Mutations in a minibinder against a DUF86 domain-containing protein

The target is a DUF86 domain-containing protein from Gammaproteobacteria.

Target sequence: MVEDVVRNKIRSLMRSLERVRTKIPASADALANDVDLQDIVVINLERAVQQAVDIATYVIADHGLRAPSGMADGFRILSEQGWISDATASSMRAATGFRNIAVHEYDKLNWQIVYAIGTVHLDDFRRYVAELNESSAIRL

Starting binder sequence: MFNFFLNSKLGGPVYWIEAIIDHEIQKGDEISDDMKEAKEIFSDYARNKGYSEEEIEELLEEMLEELREARQ

Modelled complex:
């Protein structure tokens, strides 16, 4: 069932967000000085972005829409269908850019910014999931 | 050191966008495809919030200036 596949991906996404929430330390300085916490936080942010992309790709294919030209394009397609808001699509598109940095240039991450993402902006993922759940995209 | 003024006024994707742009400034590659994509996402978002093209250019330049200064 489409719902089961998407539900499993959402569960996996939420698990990654919980790892970030529980491992993010008390300050950006603490994060910048602890390589183990850096690794845990970044890999789980990376995984959360990948699951969000995979959900978009799955939903798009299930509806017979055009294939995304890249990870960020999937969120634009969902927004064009009205299944997620333009603001949510913009946040998720930008999150793929962060994921690309994390994968290819980890040594150059700005830990002040990673800290802000890991504390305040995890809600971007939750909003994405909530909007999809309220849309007609998943109830097929 | 980093000032997220635009995030407090705009919200949404701005933290993510600032992370990308900061990275590209650090590389010295302000004309990369990633920089162009980040600027486009910012522009789309600000336009949807009702900013004019002129206001978007000014906000983007302000963000770039602040990120460059934070690097100095």

All structures and binding changes described here are computed predictions, not experimental observations.

Q: With the starting binder as the parent sequence, what does Q26N in helix 2 do?

A: The mutant scores level with the parent sequence and is not kept. Gln26 rests against the target's Lys108 and hydrogen-bonds to its backbone. Asparagine, one carbon shorter, loses the bond and only grazes Lys108, which suggests that this bond contributes little.

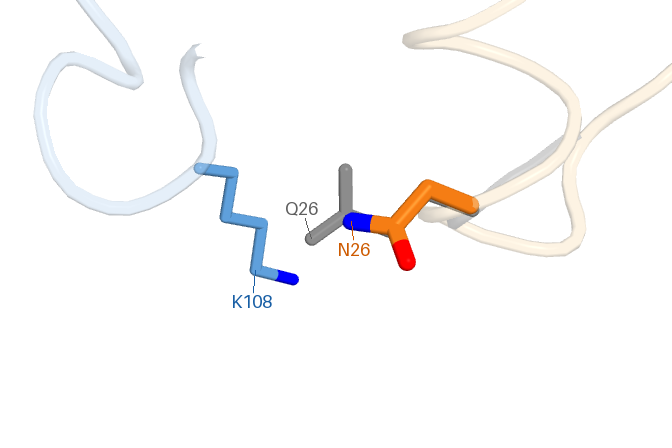
Q26N beside the target's Lys108, with the old side chain in gray, the new one in orange and target residues in blue. Each close-up shows one of several predicted models, with close polar atoms joined by dashes; some don't hold up in repeat predictions, and the text doesn't count them.

Q: How does I31S, in a binder loop, compare with the parent sequence?

A: The two score about the same, so Ile31 stays. Neither the hydrophobic isoleucine nor the small, polar serine makes lasting contact with the target, although the binder's Asp22 gains a contact with the target's Ile113.

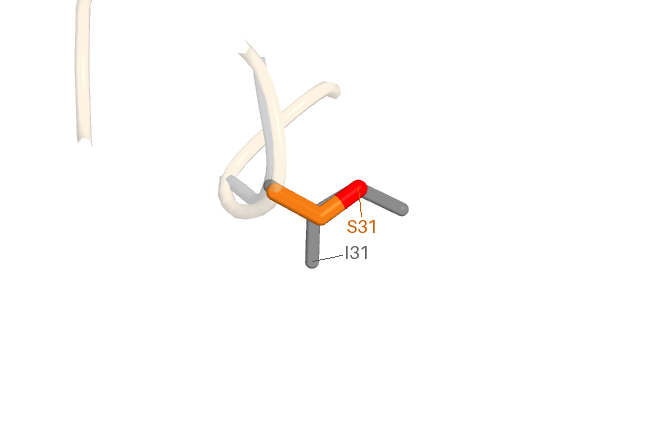
I31S, with no target residue near enough to be drawn.

Q: What follows when P13Y puts an aromatic side chain into a binder loop?

A: The score is essentially unchanged, and proline is retained. Pro13 lies against the target's Ser90 and Ser91, whereas tyrosine meets only Ser91. Nearby, the backbones of binder Gly12 and Tyr15 gain hydrogen bonds to target His121, and Tyr15 reaches target Val120. These added contacts bring no net advantage.

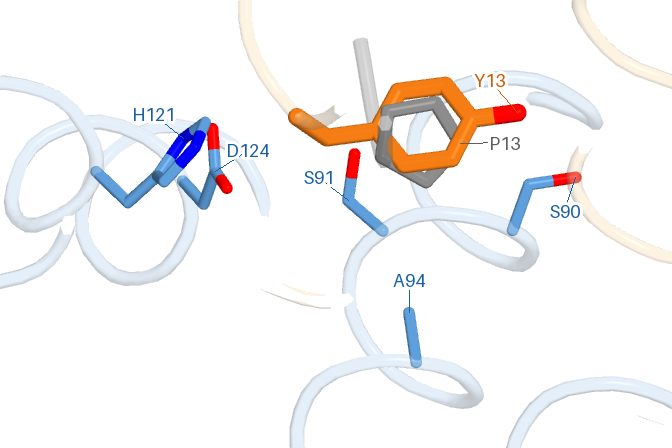
P13Y with target residues Ser90, Ser91, Ala94, His121 and Asp124.

Q: Q26M replaces an amide in helix 2 with a flexible, nonpolar side chain. How does it fare?

A: It ties with the parent sequence, which stands. Methionine still leans on the target's Lys108 but lacks the hydrogen bond to its backbone. As with Q26N, that bond appears dispensable.

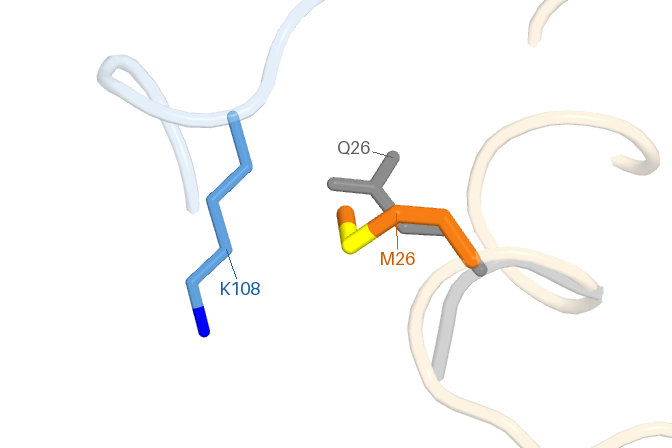
Q26M next to the target's Lys108.

Q: What is the effect of R71V, near the binder's end in helix 4?

A: This mutant is neither superior nor inferior by the score and is set aside. Arg71 only brushes the target's Asn110, and valine has no steady partner. Elsewhere, binder Asp22 gains contact with target Ile113, while binder Gln26 loses both its hydrogen bond and its packing with target Lys108.

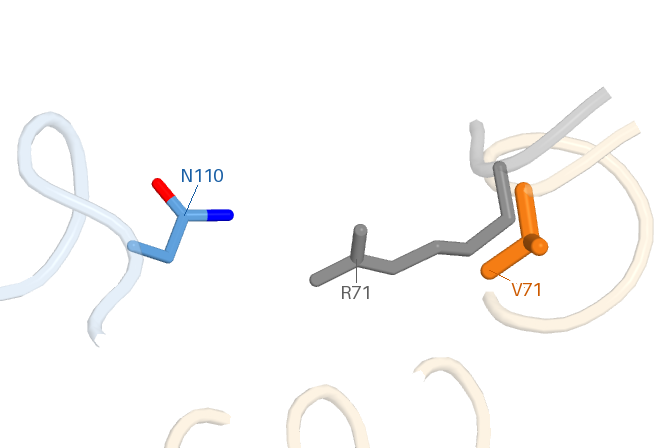
R71V near the target's Asn110.

Q: Does F2W, which enlarges a ring in the binder's opening loop, change the score?

A: Not appreciably, so Phe2 remains. Phenylalanine sits against the target's Asn110, and tryptophan extends that contact to Gln112. Both partners are polar, so the larger ring may find little extra hydrophobic surface to bury.

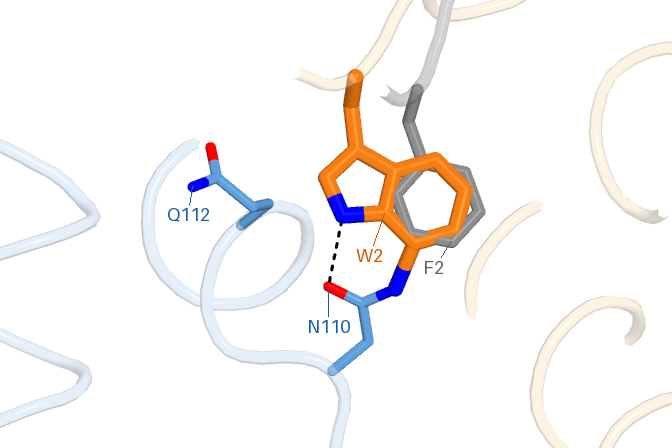
F2W with the target's Asn110 and Gln112.

Q: What happens when E37S removes a negative charge from helix 3?

A: The mutant scores on a par with the parent sequence and is not adopted. Glu37 makes only glancing contact with the target's Ala72 and Arg93, and serine makes none that persists, so there is probably little to lose. Elsewhere, binder Tyr15 meets target Ile113, and binder Gln26 stops packing against target Lys108.

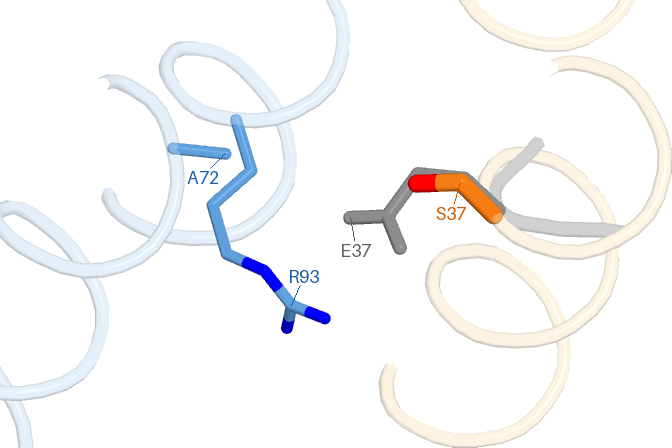
E37S with the target's Ala72 and Arg93.

Q: W16D exchanges a large aromatic residue in helix 2 for a small acid. Where does it score?

A: Below the parent sequence, so Trp16 is kept. Tryptophan nestles among the target's Ala94, Ala95, Phe98, Ile117 and Phe125 and hydrogen-bonds to its Asp124. The mutant cannot be placed reliably on the target, leaving its contacts unknown. Aspartate would presumably leave this hydrophobic pocket unfilled and bring a negative charge close to Asp124.

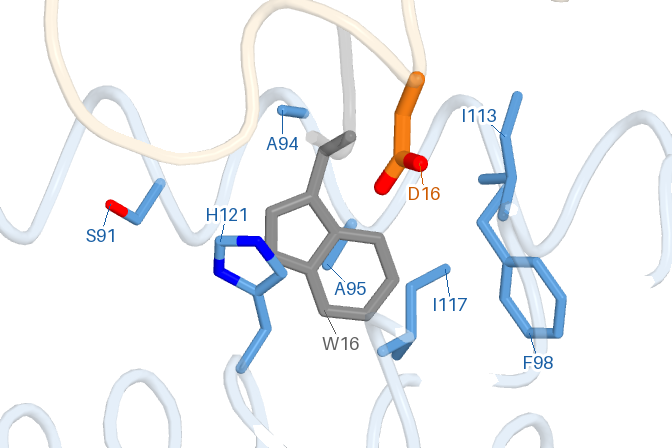
W16D among target residues including Ala94, Ala95, Phe98 and Ile117.

Q: H23T puts a small, branched side chain in place of a ring in helix 2. What is the result?

A: The mutant is far superior by the score and becomes the parent sequence. His23 contacts the target's Ile101, Glu105 and Lys108, while threonine keeps only the first two. Along the same binder helix, Ala19 and Ile20 now reach target Phe98 and Asp22 reaches target Ile113, although Ile20 leaves target Ala94.

A plausible reading is that the smaller residue lets the helix settle against Phe98, with threonine's methyl group suiting Ile101 and its hydroxyl tolerating the polar edge. The Asp22 contact is an unlikely explanation by itself, since it also appears with I31S and R71V.

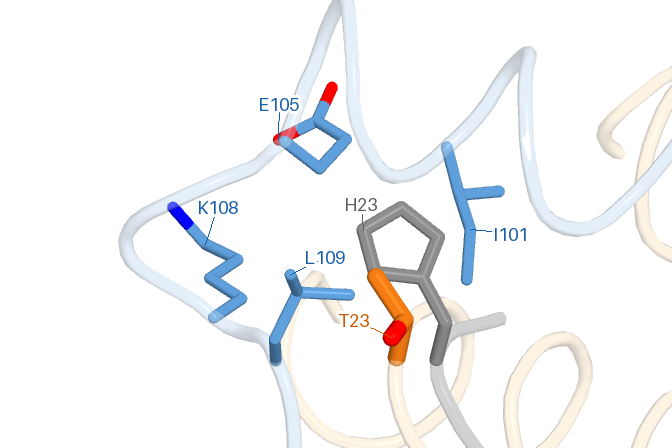
H23T with the target's Ile101, Glu105, Lys108 and Leu109.

Q: With Thr23 in place, how does F4Y in helix 1 perform?

A: It scores much like the parent sequence and is not carried forward. Phe4 touches the target's Ile113 in this background, whereas tyrosine, with its added hydroxyl, holds no stable contact. That interaction seems to be peripheral.

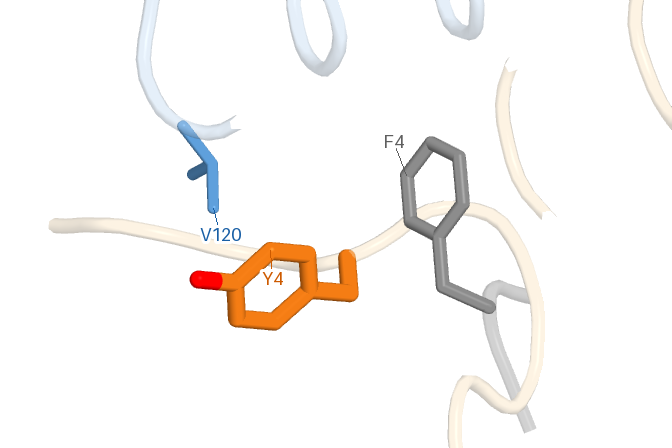
F4Y near the target's Val120, with the old binder laid onto the new pose.

Q: What does E40M, from acidic to nonpolar in helix 3, do?

A: The score holds steady, and Glu40 stays. Both side chains merely skim the target's Arg93, so no firm salt bridge is given up and no real packing is added. The binder's Pro13 loses contact with target Ser91 at no evident cost.

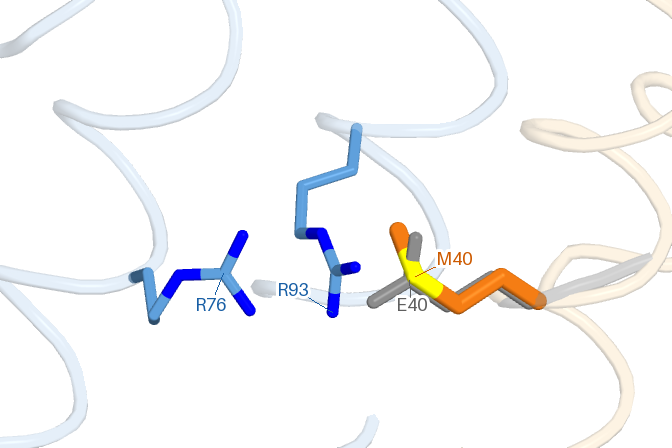
E40M with the target's Arg76 and Arg93.

Q: How does F2Y, in the opening loop, compare with the parent sequence?

A: They are about equal by the score, so phenylalanine is retained. Phe2 now rests on the target's Ile113, while tyrosine only grazes Ile113 and Asn110. Taken with F2W, this suggests little preference among these aromatic rings here.

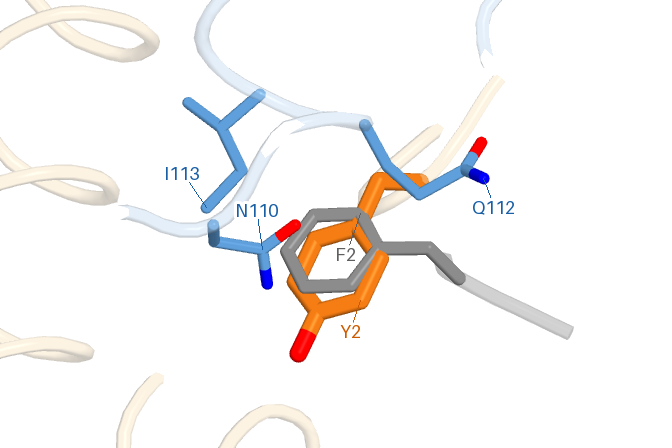
F2Y with the target's Asn110, Gln112 and Ile113.

Q: Y45M trades a ring in helix 3 for a flexible chain. Does the score move?

A: Hardly, and the parent sequence stands. Tyr45 lies against the target's Ala87 and Ser90, contacts that methionine does not maintain. Binder Pro13 shifts from target Ser90 to Ala94, and binder Asp22 stops packing against target Asn110. Meanwhile, binder Tyr15 meets target Val120 and bonds through its backbone to target His121. The gains and losses may offset one another.

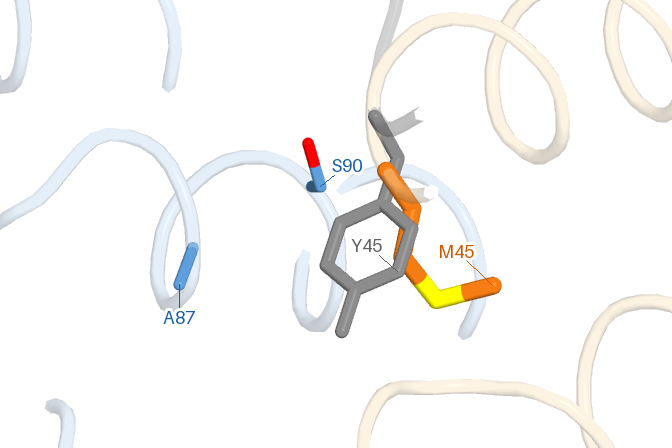
Y45M beside the target's Ala87 and Ser90.

Q: What comes of I20Y, from aliphatic to aromatic in helix 2?

A: This mutant scores far below the parent sequence and is discarded. Ile20 fits against the target's Gly97, Phe98 and Ile101, where glycine's lack of a side chain allows a close approach. No dependable bound arrangement emerges with tyrosine. Its long, rigid ring is probably too bulky for the site, though that remains an inference.

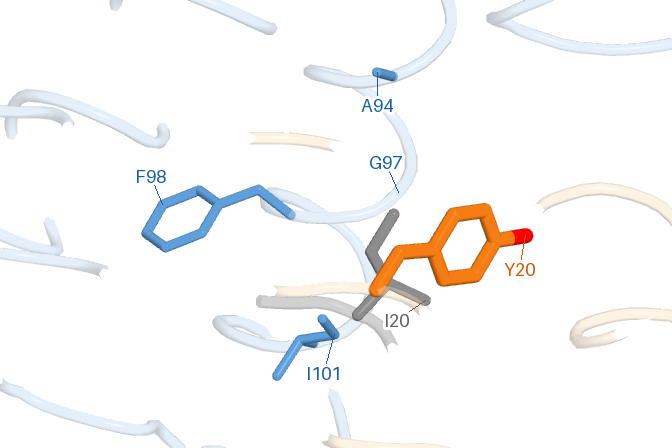
I20Y with the target's Ala94, Gly97, Phe98 and Ile101.

Q: Y15E replaces an aromatic residue early in helix 2 with an acid. How does it fare?

A: It scores above the parent sequence and takes its place, so Y15E joins H23T. Tyr15 lies against the target's Ala116 and His121. Glutamate gives up Ala116 but stays against His121 and adds a hydrogen bond to it, and the binder's Trp16 now contacts His121 too. A carboxylate is a good acceptor for a histidine NH, so the predicted gain in binding may reflect this pairing, the extra tryptophan packing, or both.

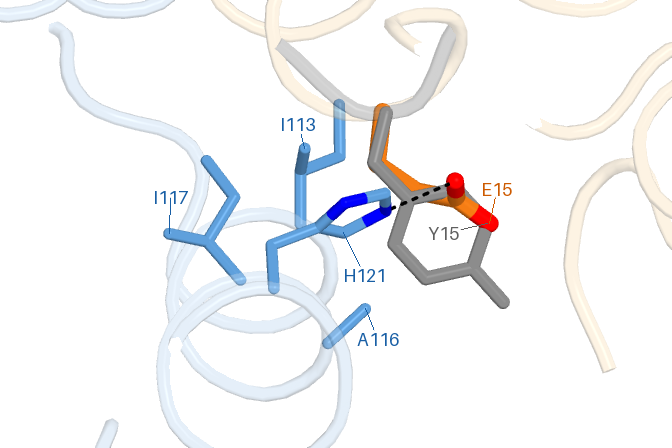
Y15E with the target's Ile113, Ala116, Ile117 and His121.

Q: In the parent sequence carrying Glu15 and Thr23, what does K27Y do late in helix 2?

A: The mutant is inferior by the score, so Lys27 stays. Lysine lies against the target's Glu105 and Lys108 and forms a salt bridge with Glu105. Tyrosine keeps both contacts but offers a neutral hydrogen bond in place of the bridge, and the binder's Glu24 now sits close to the like-charged Glu105. The positive charge probably matters both for pairing with Glu105 and for easing repulsion between the acids.

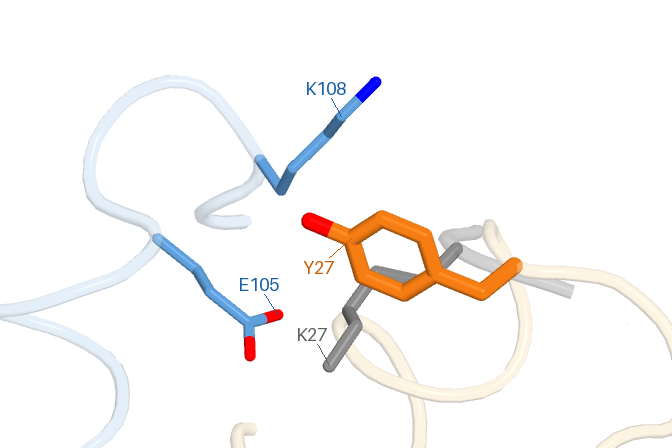
K27Y with the target's Glu105 and Lys108.

Q: What is the outcome of E24M, which removes an acid from helix 2?

A: The score is about the same, and the mutation is not kept. Glu24 only brushes the target's Ile101, and methionine makes similarly faint contact with Ile101 and Glu105. With the binder's Lys27 present, there may be little repulsion to relieve.

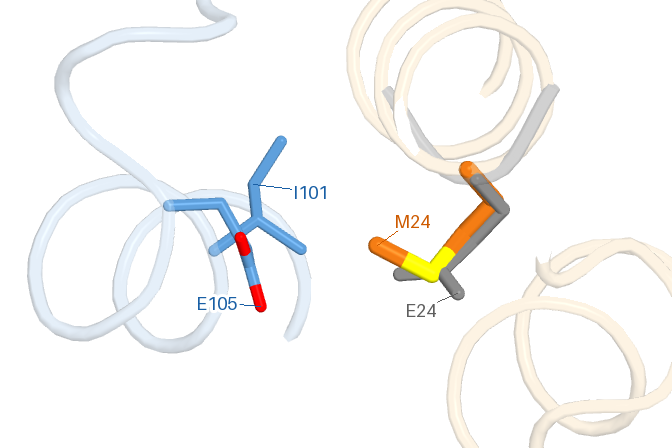
E24M near the target's Ile101 and Glu105.

Q: I41V shortens a side chain in helix 3 by one carbon. Where does it score?

A: Level with the parent sequence, which keeps Ile41. Isoleucine touches the target's Ser90, Arg93 and Ala94, and valine retains all but Ala94. That extra reach appears to matter little.

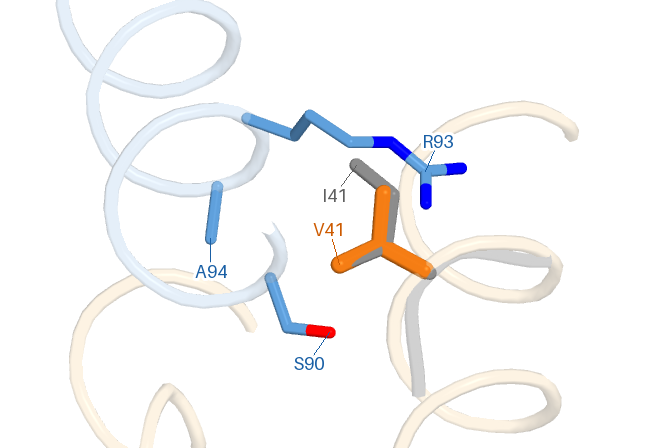
I41V with the target's Ser90, Arg93 and Ala94.

The best design overall carries Y15E and H23T. It scores far above the starting binder, and its interface is predicted with confidence.

Final binder sequence: MFNFFLNSKLGGPVEWIEAIIDTEIQKGDEISDDMKEAKEIFSDYARNKGYSEEEIEELLEEMLEELREARQ

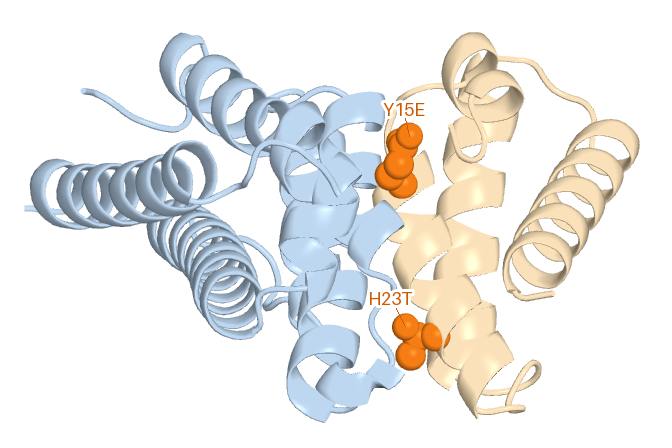
The whole final complex, with the target in pale blue, the binder in pale orange and the side chains changed by Y15E and H23T as orange spheres.

For this target, the predictions favor a binder whose helix 2 lays a closely fitted hydrophobic face over the target's Phe98 and its neighbors. Binder position 16 suits tryptophan, which fills a nonpolar pocket while bonding to target Asp124. The binder's Ala19 and Ile20 cover Phe98, and position 23 does much better with compact threonine than with histidine. At the ends of this face, the predictions favor matched polar partners: glutamate at 15 for target His121, and lysine at 27 for target Glu105.

Helix 3 adds packing from Ile41 and Tyr45, where valine and methionine respectively are tolerated, and a salt bridge from binder Asp44 to target Arg93 whose importance is untested. The mutations tried in the loops and at position 26 make little difference, even when contacts come and go. The changes to avoid, by these predictions, are a small acid at 16, a bulky ring at 20, and a neutral ring in place of the positive charge at 27.